Scientist: An arginine on the first strand of Protein RibT, our target, sits beside a hydrophobic patch. How does our antibody Fv meet it?

The target is: MLIRYKKSYEKIAMGLLSFVPSEKEIKVLLQTIRKYEEDEKWQLFLWKNGDDIIGVVGIHFKNDHEAEIEHISVNPSYRAQGVGRAIILALGTALGEDVRVVPSAAIKSYFENCFREEEKETKD

The starting antibody is: VH: QVQLKQSGAELVRPGASVKLSCKASGYTFTSYYMNWLKKRPGQGLEWIARIYPETGKLYYNENFKDKATLTAEKSSSNVYMQLSSLTSEDSAVYFCARYPIVPILFRNPDRHVWGTGTTVTVSS VL: DIVMTQSQKFMSTSGGDRVSITCKTSQNVTFNLAWFQQKPGQSPKLLIYSEDTRYTGVSDRFTGSGSGTEFIFTISYAQSEDLADYFCHQSLSSPLTFGAGTKLELK

A model of the two together, with the target as the first chain:
Amino acid sequence: MLIRYKKSYEKIAMGLLSFVPSEKEIKVLLQTIRKYEEDEKWQLFLWKNGDDIIGVVGIHFKNDHEAEIEHISVNPSYRAQGVGRAIILALGTALGEDVRVVPSAAIKSYFENCFREEEKETKD
Amino acid sequence: QVQLKQSGAELVRPGASVKLSCKASGYTFTSYYMNWLKKRPGQGLEWIARIYPETGKLYYNENFKDKATLTAEKSSSNVYMQLSSLTSEDSAVYFCARYPIVPILFRNPDRHVWGTGTTVTVSS
Amino acid sequence: DIVMTQSQKFMSTSGGDRVSITCKTSQNVTFNLAWFQQKPGQSPKLLIYSEDTRYTGVSDRFTGSGSGTEFIFTISYAQSEDLADYFCHQSLSSPLTFGAGTKLELK
Repeated sequence: MLIRYKKSYEKIAMGLLSFVPSEKEIKVLLQTIRKYEEDEKWQLFLWKNGDDIIGVVGIHFKNDHEAEIEHISVNPSYRAQGVGRAIILALGTALGEDVRVVPSAAIKSYFENCFREEEKETKD
Repeated sequence: QVQLKQSGAELVRPGASVKLSCKASGYTFTSYYMNWLKKRPGQGLEWIARIYPETGKLYYNENFKDKATLTAEKSSSNVYMQLSSLTSEDSAVYFCARYPIVPILFRNPDRHVWGTGTTVTVSS
Repeated sequence: DIVMTQSQKFMSTSGGDRVSITCKTSQNVTFNLAWFQQKPGQSPKLLIYSEDTRYTGVSDRFTGSGSGTEFIFTISYAQSEDLADYFCHQSLSSPLTFGAGTKLELK
């Protein structure tokens, strides 16, 4: 489900990132994708559903213990299906137990909403 | 230029203790984990423990928690490993290594460095 | 603990041939699988990280592939300087673990 960004995915990754409010201007979007390509502390992943790539998540390693989510986007046709929560959980699994995954300020509301729905799922 | 210089070979008697050193240079010592590993002839490498020198945070392999004790000395950029109650099974080459804990590896060649190894021989 | 299994303890080469070494893991270690080379009397040398990415300065004769729990390390054109032990390593979970190694020998 979670796969590593590679240059061959540039077009679909930019498409998904363009749904993030800060990434709507093409000059900003290009700078963002170059940062994920060139700076090892910035890592980009894609979410694969069958043959389709329907989500993107970008992280910034603040240090060896903490990865901050800077970008997250789900294809509008797949929203409200728990995909965002699935991406965040899969990211935590992939990074291992010694790395804490936290939201950036811009992502905080989105992040909290993903886990508010988890509480609803566990109710009797 | 990152270097890890390990102390010289040790010949010790069963039941004794030995303290091995690993001196780091060429990087910010306190910002990276230092790992210790054991290699016996005909066997694979075993991870013993790691220390985060800034905080002194320790992680031990359960099999070594009663055998090995790690400390760090920030002022000299040294990490030490003391091996206690030595037996013939402790005869091995011991390596210190700095490498990223973060699962996504770095392109920077100075982030993955091993010491030269210290041979410990426990003679009966 | 994540068990790293290399089924081949020894491999032989006549030089110039293709050599492939398999590593199986007891858990999914995708993104966290590395390959090391170790020559007698030397420290381990990182060759491949994150399954398929060459470390800086490593020859393009060395490649890695696989995901999940099955991984392959390949030397496309084996040379005499490639005679060494090769082992896989996972950095996902403590305790950090290694394969037992595969020794590449001259036939």

Colleague: Every structure and binding outcome here is computed, and none is measured. Numbering sequentially along each chain, that residue is target Arg4, met by light Ser50, Asp52 and Thr53. Light Phe31 covers it and the neighboring patch, while heavy CDR3 reaches target Glu40, Phe45 and Phe61. This design is our reference until a mutant improves on it.

Scientist: What does heavy His112 to Tyr do?

Colleague: This CDR3 histidine has no stable target contact. The modelled interaction gets stronger, and the mutant becomes the reference. Tyrosine makes no stable contact either, and salt bridges to target Asp98 and Arg4 disappear elsewhere, so the contacts don't explain the gain.

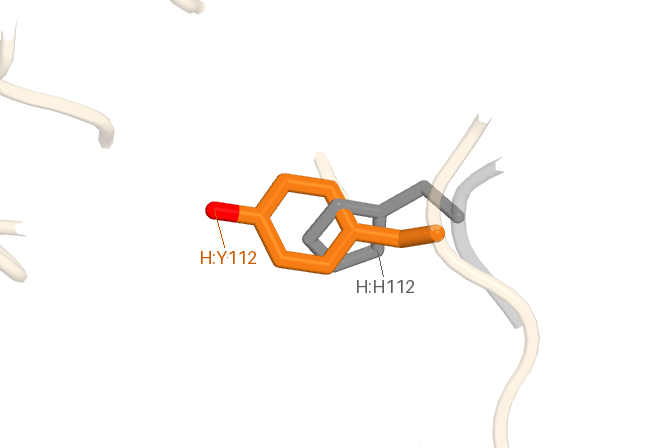
Heavy His112 to Tyr, with the old binder overlaid on the new pose, shows the old side chain gray and the new orange, with no target residue (otherwise blue) close enough to draw. Throughout, dashed lines are the polar contacts of just the one model drawn; the text counts only contacts that most of the models share.

Scientist: How about heavy Ile101 to Lys, with light Phe31 to Trp and Asn32 to Arg?

Colleague: Heavy Ile101 rests against target His65. In light CDR1, Phe31 covers target Leu2, Ile3, Arg4, Phe45 and Ala94, and Asn32 grazes that alanine. Together the mutations weaken the predicted interaction. Yet lysine forms a salt bridge with target Asp64, tryptophan covers the same patch, and arginine hydrogen-bonds to the target backbone at Ala94 and Leu95. Added bulk or partly buried charge may outweigh those bonds, but no single mutation can be blamed.

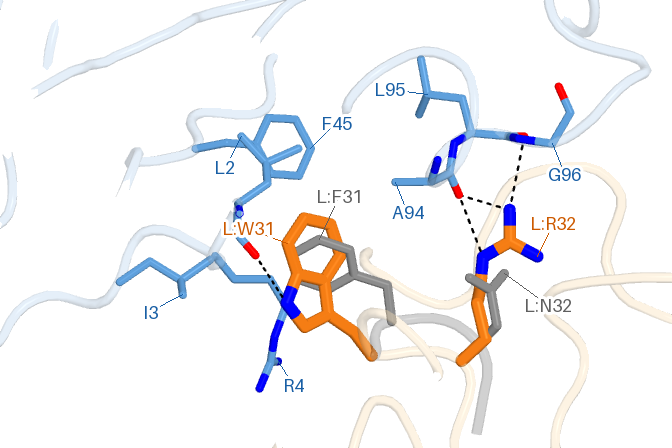
Light Phe31 to Trp and Asn32 to Arg appear with target Leu2, Arg4, Phe45, Ala94 and Leu95.

Scientist: And heavy Arg50 to Val?

Colleague: This CDR2 arginine pairs with target Asp98 in the starting design but has no lasting contact in the reference. The modelled interaction gets much weaker, and the mutant cannot be placed reliably on the target. Arginine may support the neighboring loops or complement the acidic surface nearby.

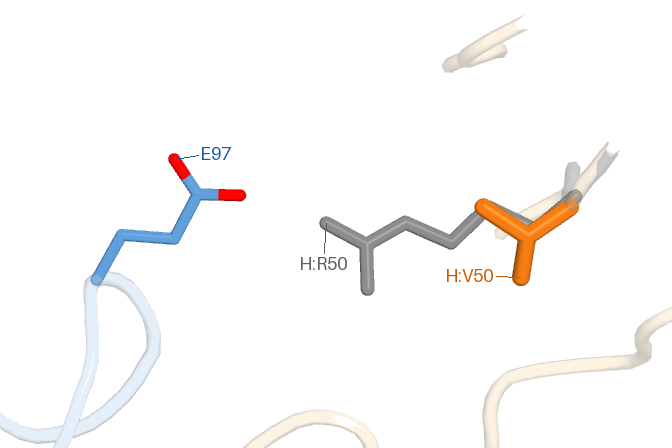
Heavy Arg50 to Val is overlaid on the earlier pose beside target Glu97.

Scientist: What happens with heavy Arg107 to Tyr?

Colleague: From CDR3, the arginine just brushes target Glu40. The predicted interaction comes out weaker. Tyrosine hydrogen-bonds to target Asp64, while target Arg4 trades a hydrogen bond with light Ser50 for a salt bridge with light Asp52. Those distant changes suggest a shift in the overall fit.

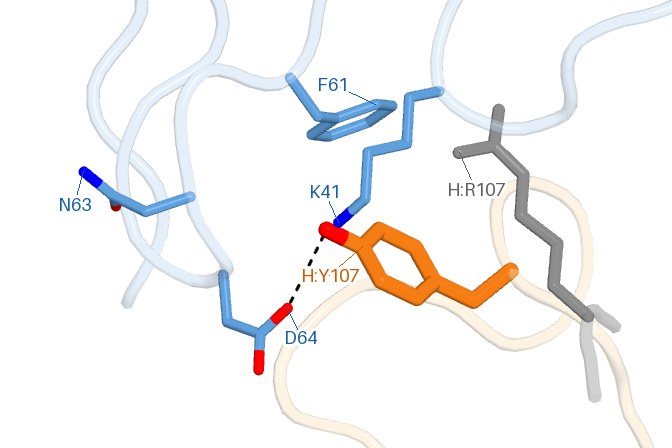
Heavy Arg107 to Tyr, with the old binder overlaid on the new pose, appears near target Lys41, Phe61 and Asp64.

Scientist: What about light Thr30 to Tyr?

Colleague: The threonine, in CDR1, makes no consistent contact. This mutation strengthens the modelled interaction and joins the reference. Tyrosine lies against target Thr93 and Ala94, light Leu92 also reaches that alanine, and light Ser50 gains a backbone hydrogen bond to target Arg4. The ring probably covers helix surface that threonine leaves exposed.

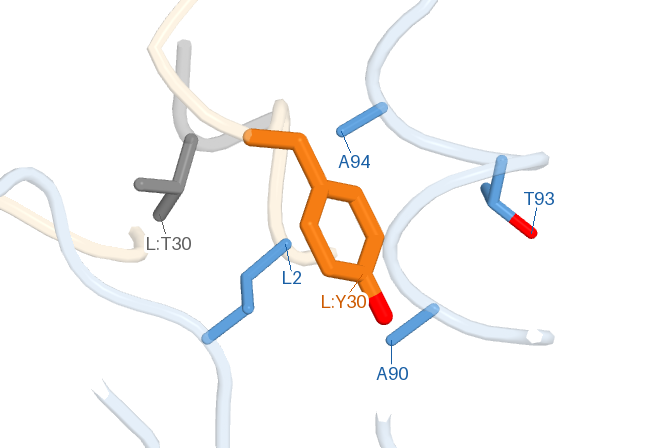
Light Thr30 to Tyr is shown with target Leu2, Ala90, Thr93 and Ala94.

Scientist: And light Tyr30 to Val?

Colleague: That removes the ring lying on target Thr93 and Ala94. The computed interaction gets weaker, so tyrosine stays. Valine touches target Leu2 and Ala94 but misses Thr93, suggesting that reach and a broad face matter beyond hydrophobicity alone.

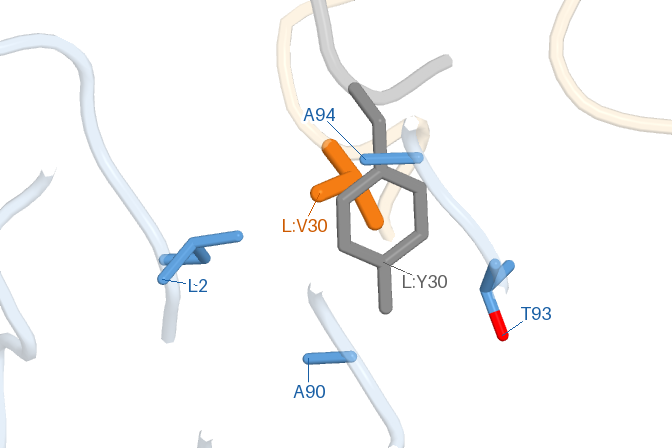
Light Tyr30 to Val is shown with target Leu2, Ala90, Thr93 and Ala94.

Scientist: How does heavy Ile101 to Val fare?

Colleague: This CDR3 isoleucine skims target Asp64, His65, Leu95, Asp98 and Val99. The predicted interaction is about the same, and the reference stands. Valine settles against target Asp64, so the extra methyl group seems to contribute little.

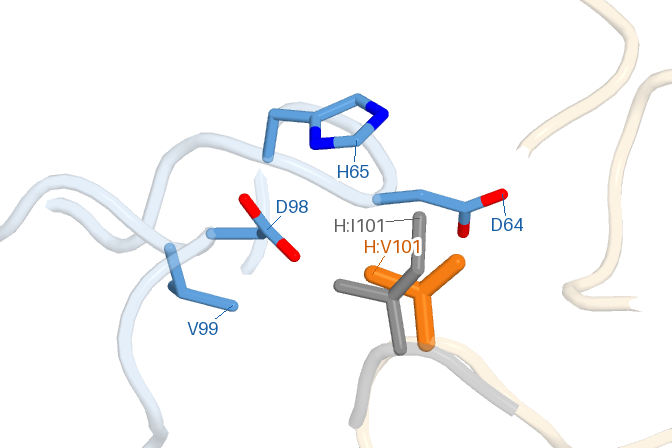
Heavy Ile101 to Val appears among target Asp64, His65, Asp98 and Val99.

Scientist: What of heavy Lys57 to Tyr, with light Asn32 to Trp and Asp52 to Gly?

Colleague: Heavy Lys57 forms a salt bridge with target Asp98, as light Asp52 does with target Lys6. Light Asn32 hydrogen-bonds to the backbone of target Ala94. The modelled interaction weakens. Tryptophan keeps that bond and adds contact with target Leu95, but tyrosine and glycine make no stable contacts. Losing the charge pairs is a plausible cause, though the mutations aren't separated.

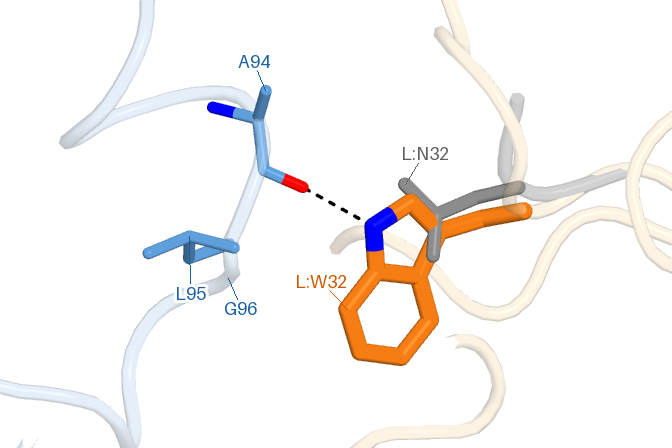
Light Asn32 to Trp is drawn beside target Ala94, Leu95 and Gly96.

Scientist: And heavy Tyr59 to Asn?

Colleague: This CDR2 tyrosine leans on target Glu97 and hydrogen-bonds to Asp98. The predicted interaction holds about level, and the mutation isn't kept. Asparagine loses those contacts, but heavy Val102 and Ile104 gain others, which may compensate.

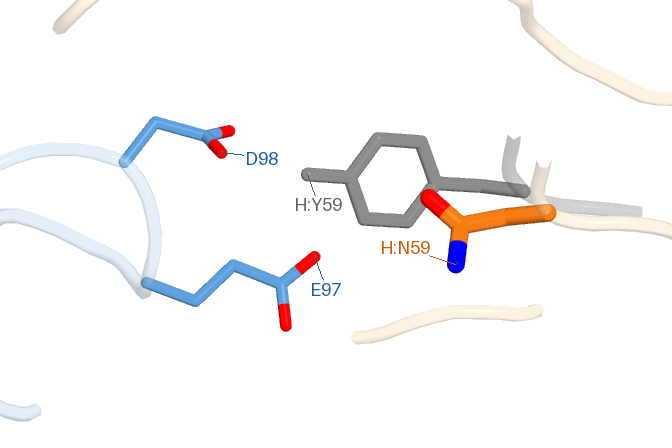
Heavy Tyr59 to Asn is drawn beside target Glu97 and Asp98.

Scientist: What does heavy Phe106 to Asn do?

Colleague: The CDR3 ring lies against target Glu40 and Lys41. Little changes in the modelled strength, so the reference stands. The new residue makes a backbone hydrogen bond to target Glu40, perhaps an even trade on this charged loop.

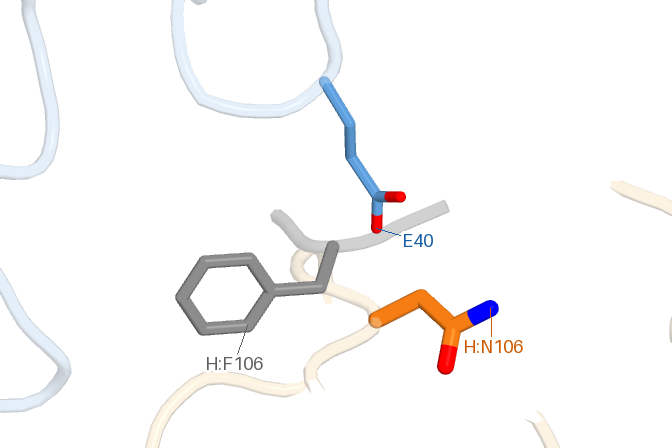
Heavy Phe106 to Asn, with the old binder overlaid on the new pose, appears beside target Glu40.

Scientist: How about heavy Tyr33 to Asn?

Colleague: This CDR1 tyrosine both rests on and hydrogen-bonds to target Asp98. The computed interaction is essentially unchanged, and tyrosine stays. Asparagine preserves the hydrogen bond, although heavy Lys57 and Tyr59 lose their bonds to that aspartate. The ring itself appears dispensable.

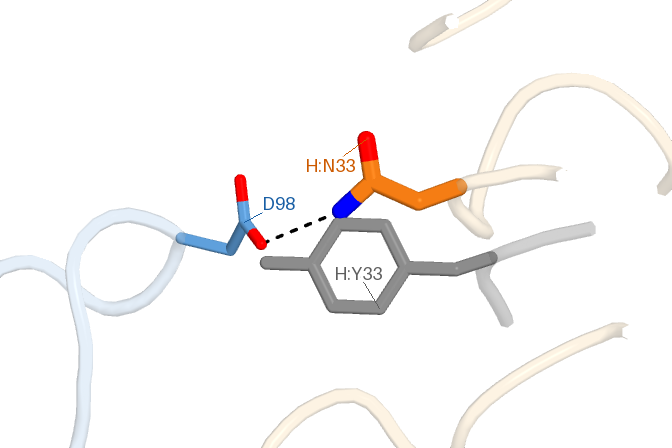
Heavy Tyr33 to Asn is shown with target Asp98.

Scientist: And light Asn32 to Gln?

Colleague: The asparagine bonds to the backbone of target Ala94. Predicted strength stays much the same, leaving the reference in place. Glutamine makes the same bond, so either amide length seems to fit.

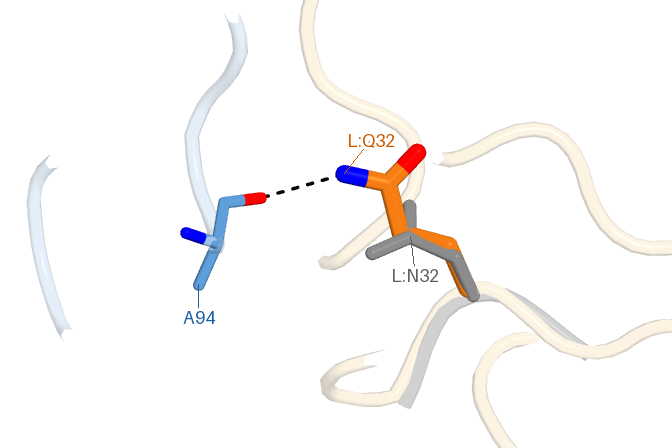
Light Asn32 to Gln is shown with target Ala94.

Scientist: What about heavy Ile104 to Leu and Asn108 to Asp, with light Thr53 to Asp?

Colleague: Heavy Ile104 has no persistent contact in the reference, heavy Asn108 grazes target Glu40, and light Thr53, in CDR2, grazes target Arg4. The modelled interaction gets stronger, and all three mutations carry forward. Neither new heavy residue holds a stable contact, while light Asp53 forms a salt bridge with target Arg4. That pairing could contribute, but the gain belongs to the set.

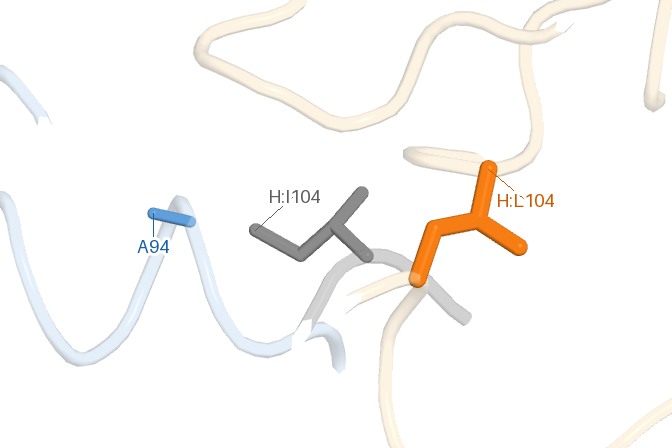
Heavy Ile104 to Leu appears near target Ala94.

Scientist: And heavy Phe106 to Asn, with light Ser91 to Thr and Ser94 to Thr?

Colleague: Heavy Phe106 now touches target Glu40, Lys41 and Phe61. In light CDR3, Ser91 has no stable contact and Ser94 brushes target Glu97. A stronger predicted interaction makes this mutant the reference. Heavy Asn106 again makes a backbone hydrogen bond to target Glu40, and neither threonine engages the target steadily. Heavy Leu104 gains contact with target Arg4 and Gln43, although heavy Arg50 loses a salt bridge to target Glu97 and heavy Arg107 nears the like-charged target Lys41. Since the asparagine alone is neutral in the earlier reference, the gain may depend on the threonines or the changed background.

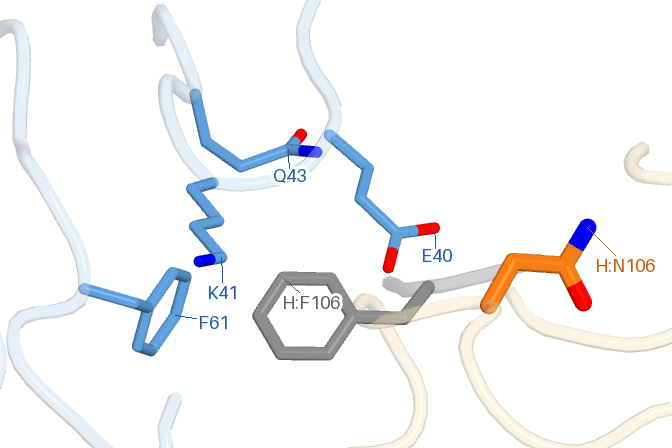
Heavy Phe106 to Asn appears with target Glu40, Lys41, Gln43 and Phe61.

Scientist: Which design comes out best overall?

Colleague: That one, with a confidently predicted interface and a much stronger modelled interaction than the start. It carries heavy Leu104, Asn106, Asp108 and Tyr112, and light Tyr30, Asp53, Thr91 and Thr94.

Its sequence is: VH: QVQLKQSGAELVRPGASVKLSCKASGYTFTSYYMNWLKKRPGQGLEWIARIYPETGKLYYNENFKDKATLTAEKSSSNVYMQLSSLTSEDSAVYFCARYPIVPLLNRDPDRYVWGTGTTVTVSS VL: DIVMTQSQKFMSTSGGDRVSITCKTSQNVYFNLAWFQQKPGQSPKLLIYSEDDRYTGVSDRFTGSGSGTEFIFTISYAQSEDLADYFCHQTLSTPLTFGAGTKLELK

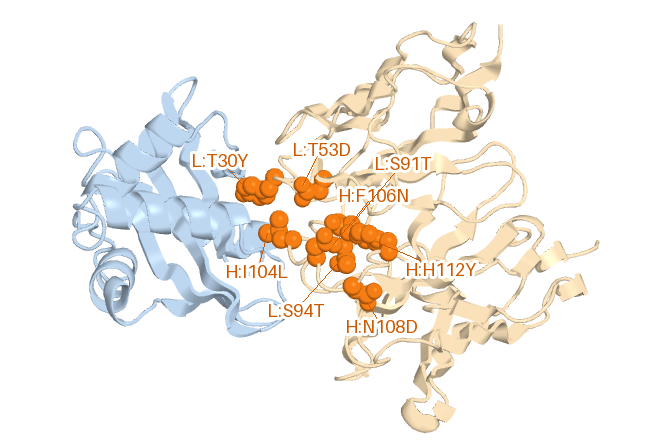
The whole final complex shows the target pale blue and the binder pale orange, with side chains that differ from the start as orange spheres.

Scientist: So what does this target want from a binder?

Colleague: The predictions favor aromatic cover over target Leu2, Phe45, Thr93 and Ala94, supplied by light Tyr30 and Phe31, with the clearest evidence for the tyrosine. Beside them, an amide at light 32 suits the target backbone. The favored design meets target Arg4 and Lys6 with acids at light 51 to 53, and target Glu97 and Asp98 with heavy Lys57 and hydrogen-bond donors. Heavy CDR3 offers aliphatic side chains at 102, 104 and 105 to target Phe45 and Phe61, and backbone hydrogen bonds to target Glu40. Tyrosine is favored at heavy 112, for no visible reason.

The predictions argue against valine at heavy 50 above all, and against tyrosine at heavy 107 or a small side chain at light 30. Bulky residues at light 31 and 32, and removal of the charges at heavy 57 and light 52, also deserve caution, though that evidence comes only from combined mutations.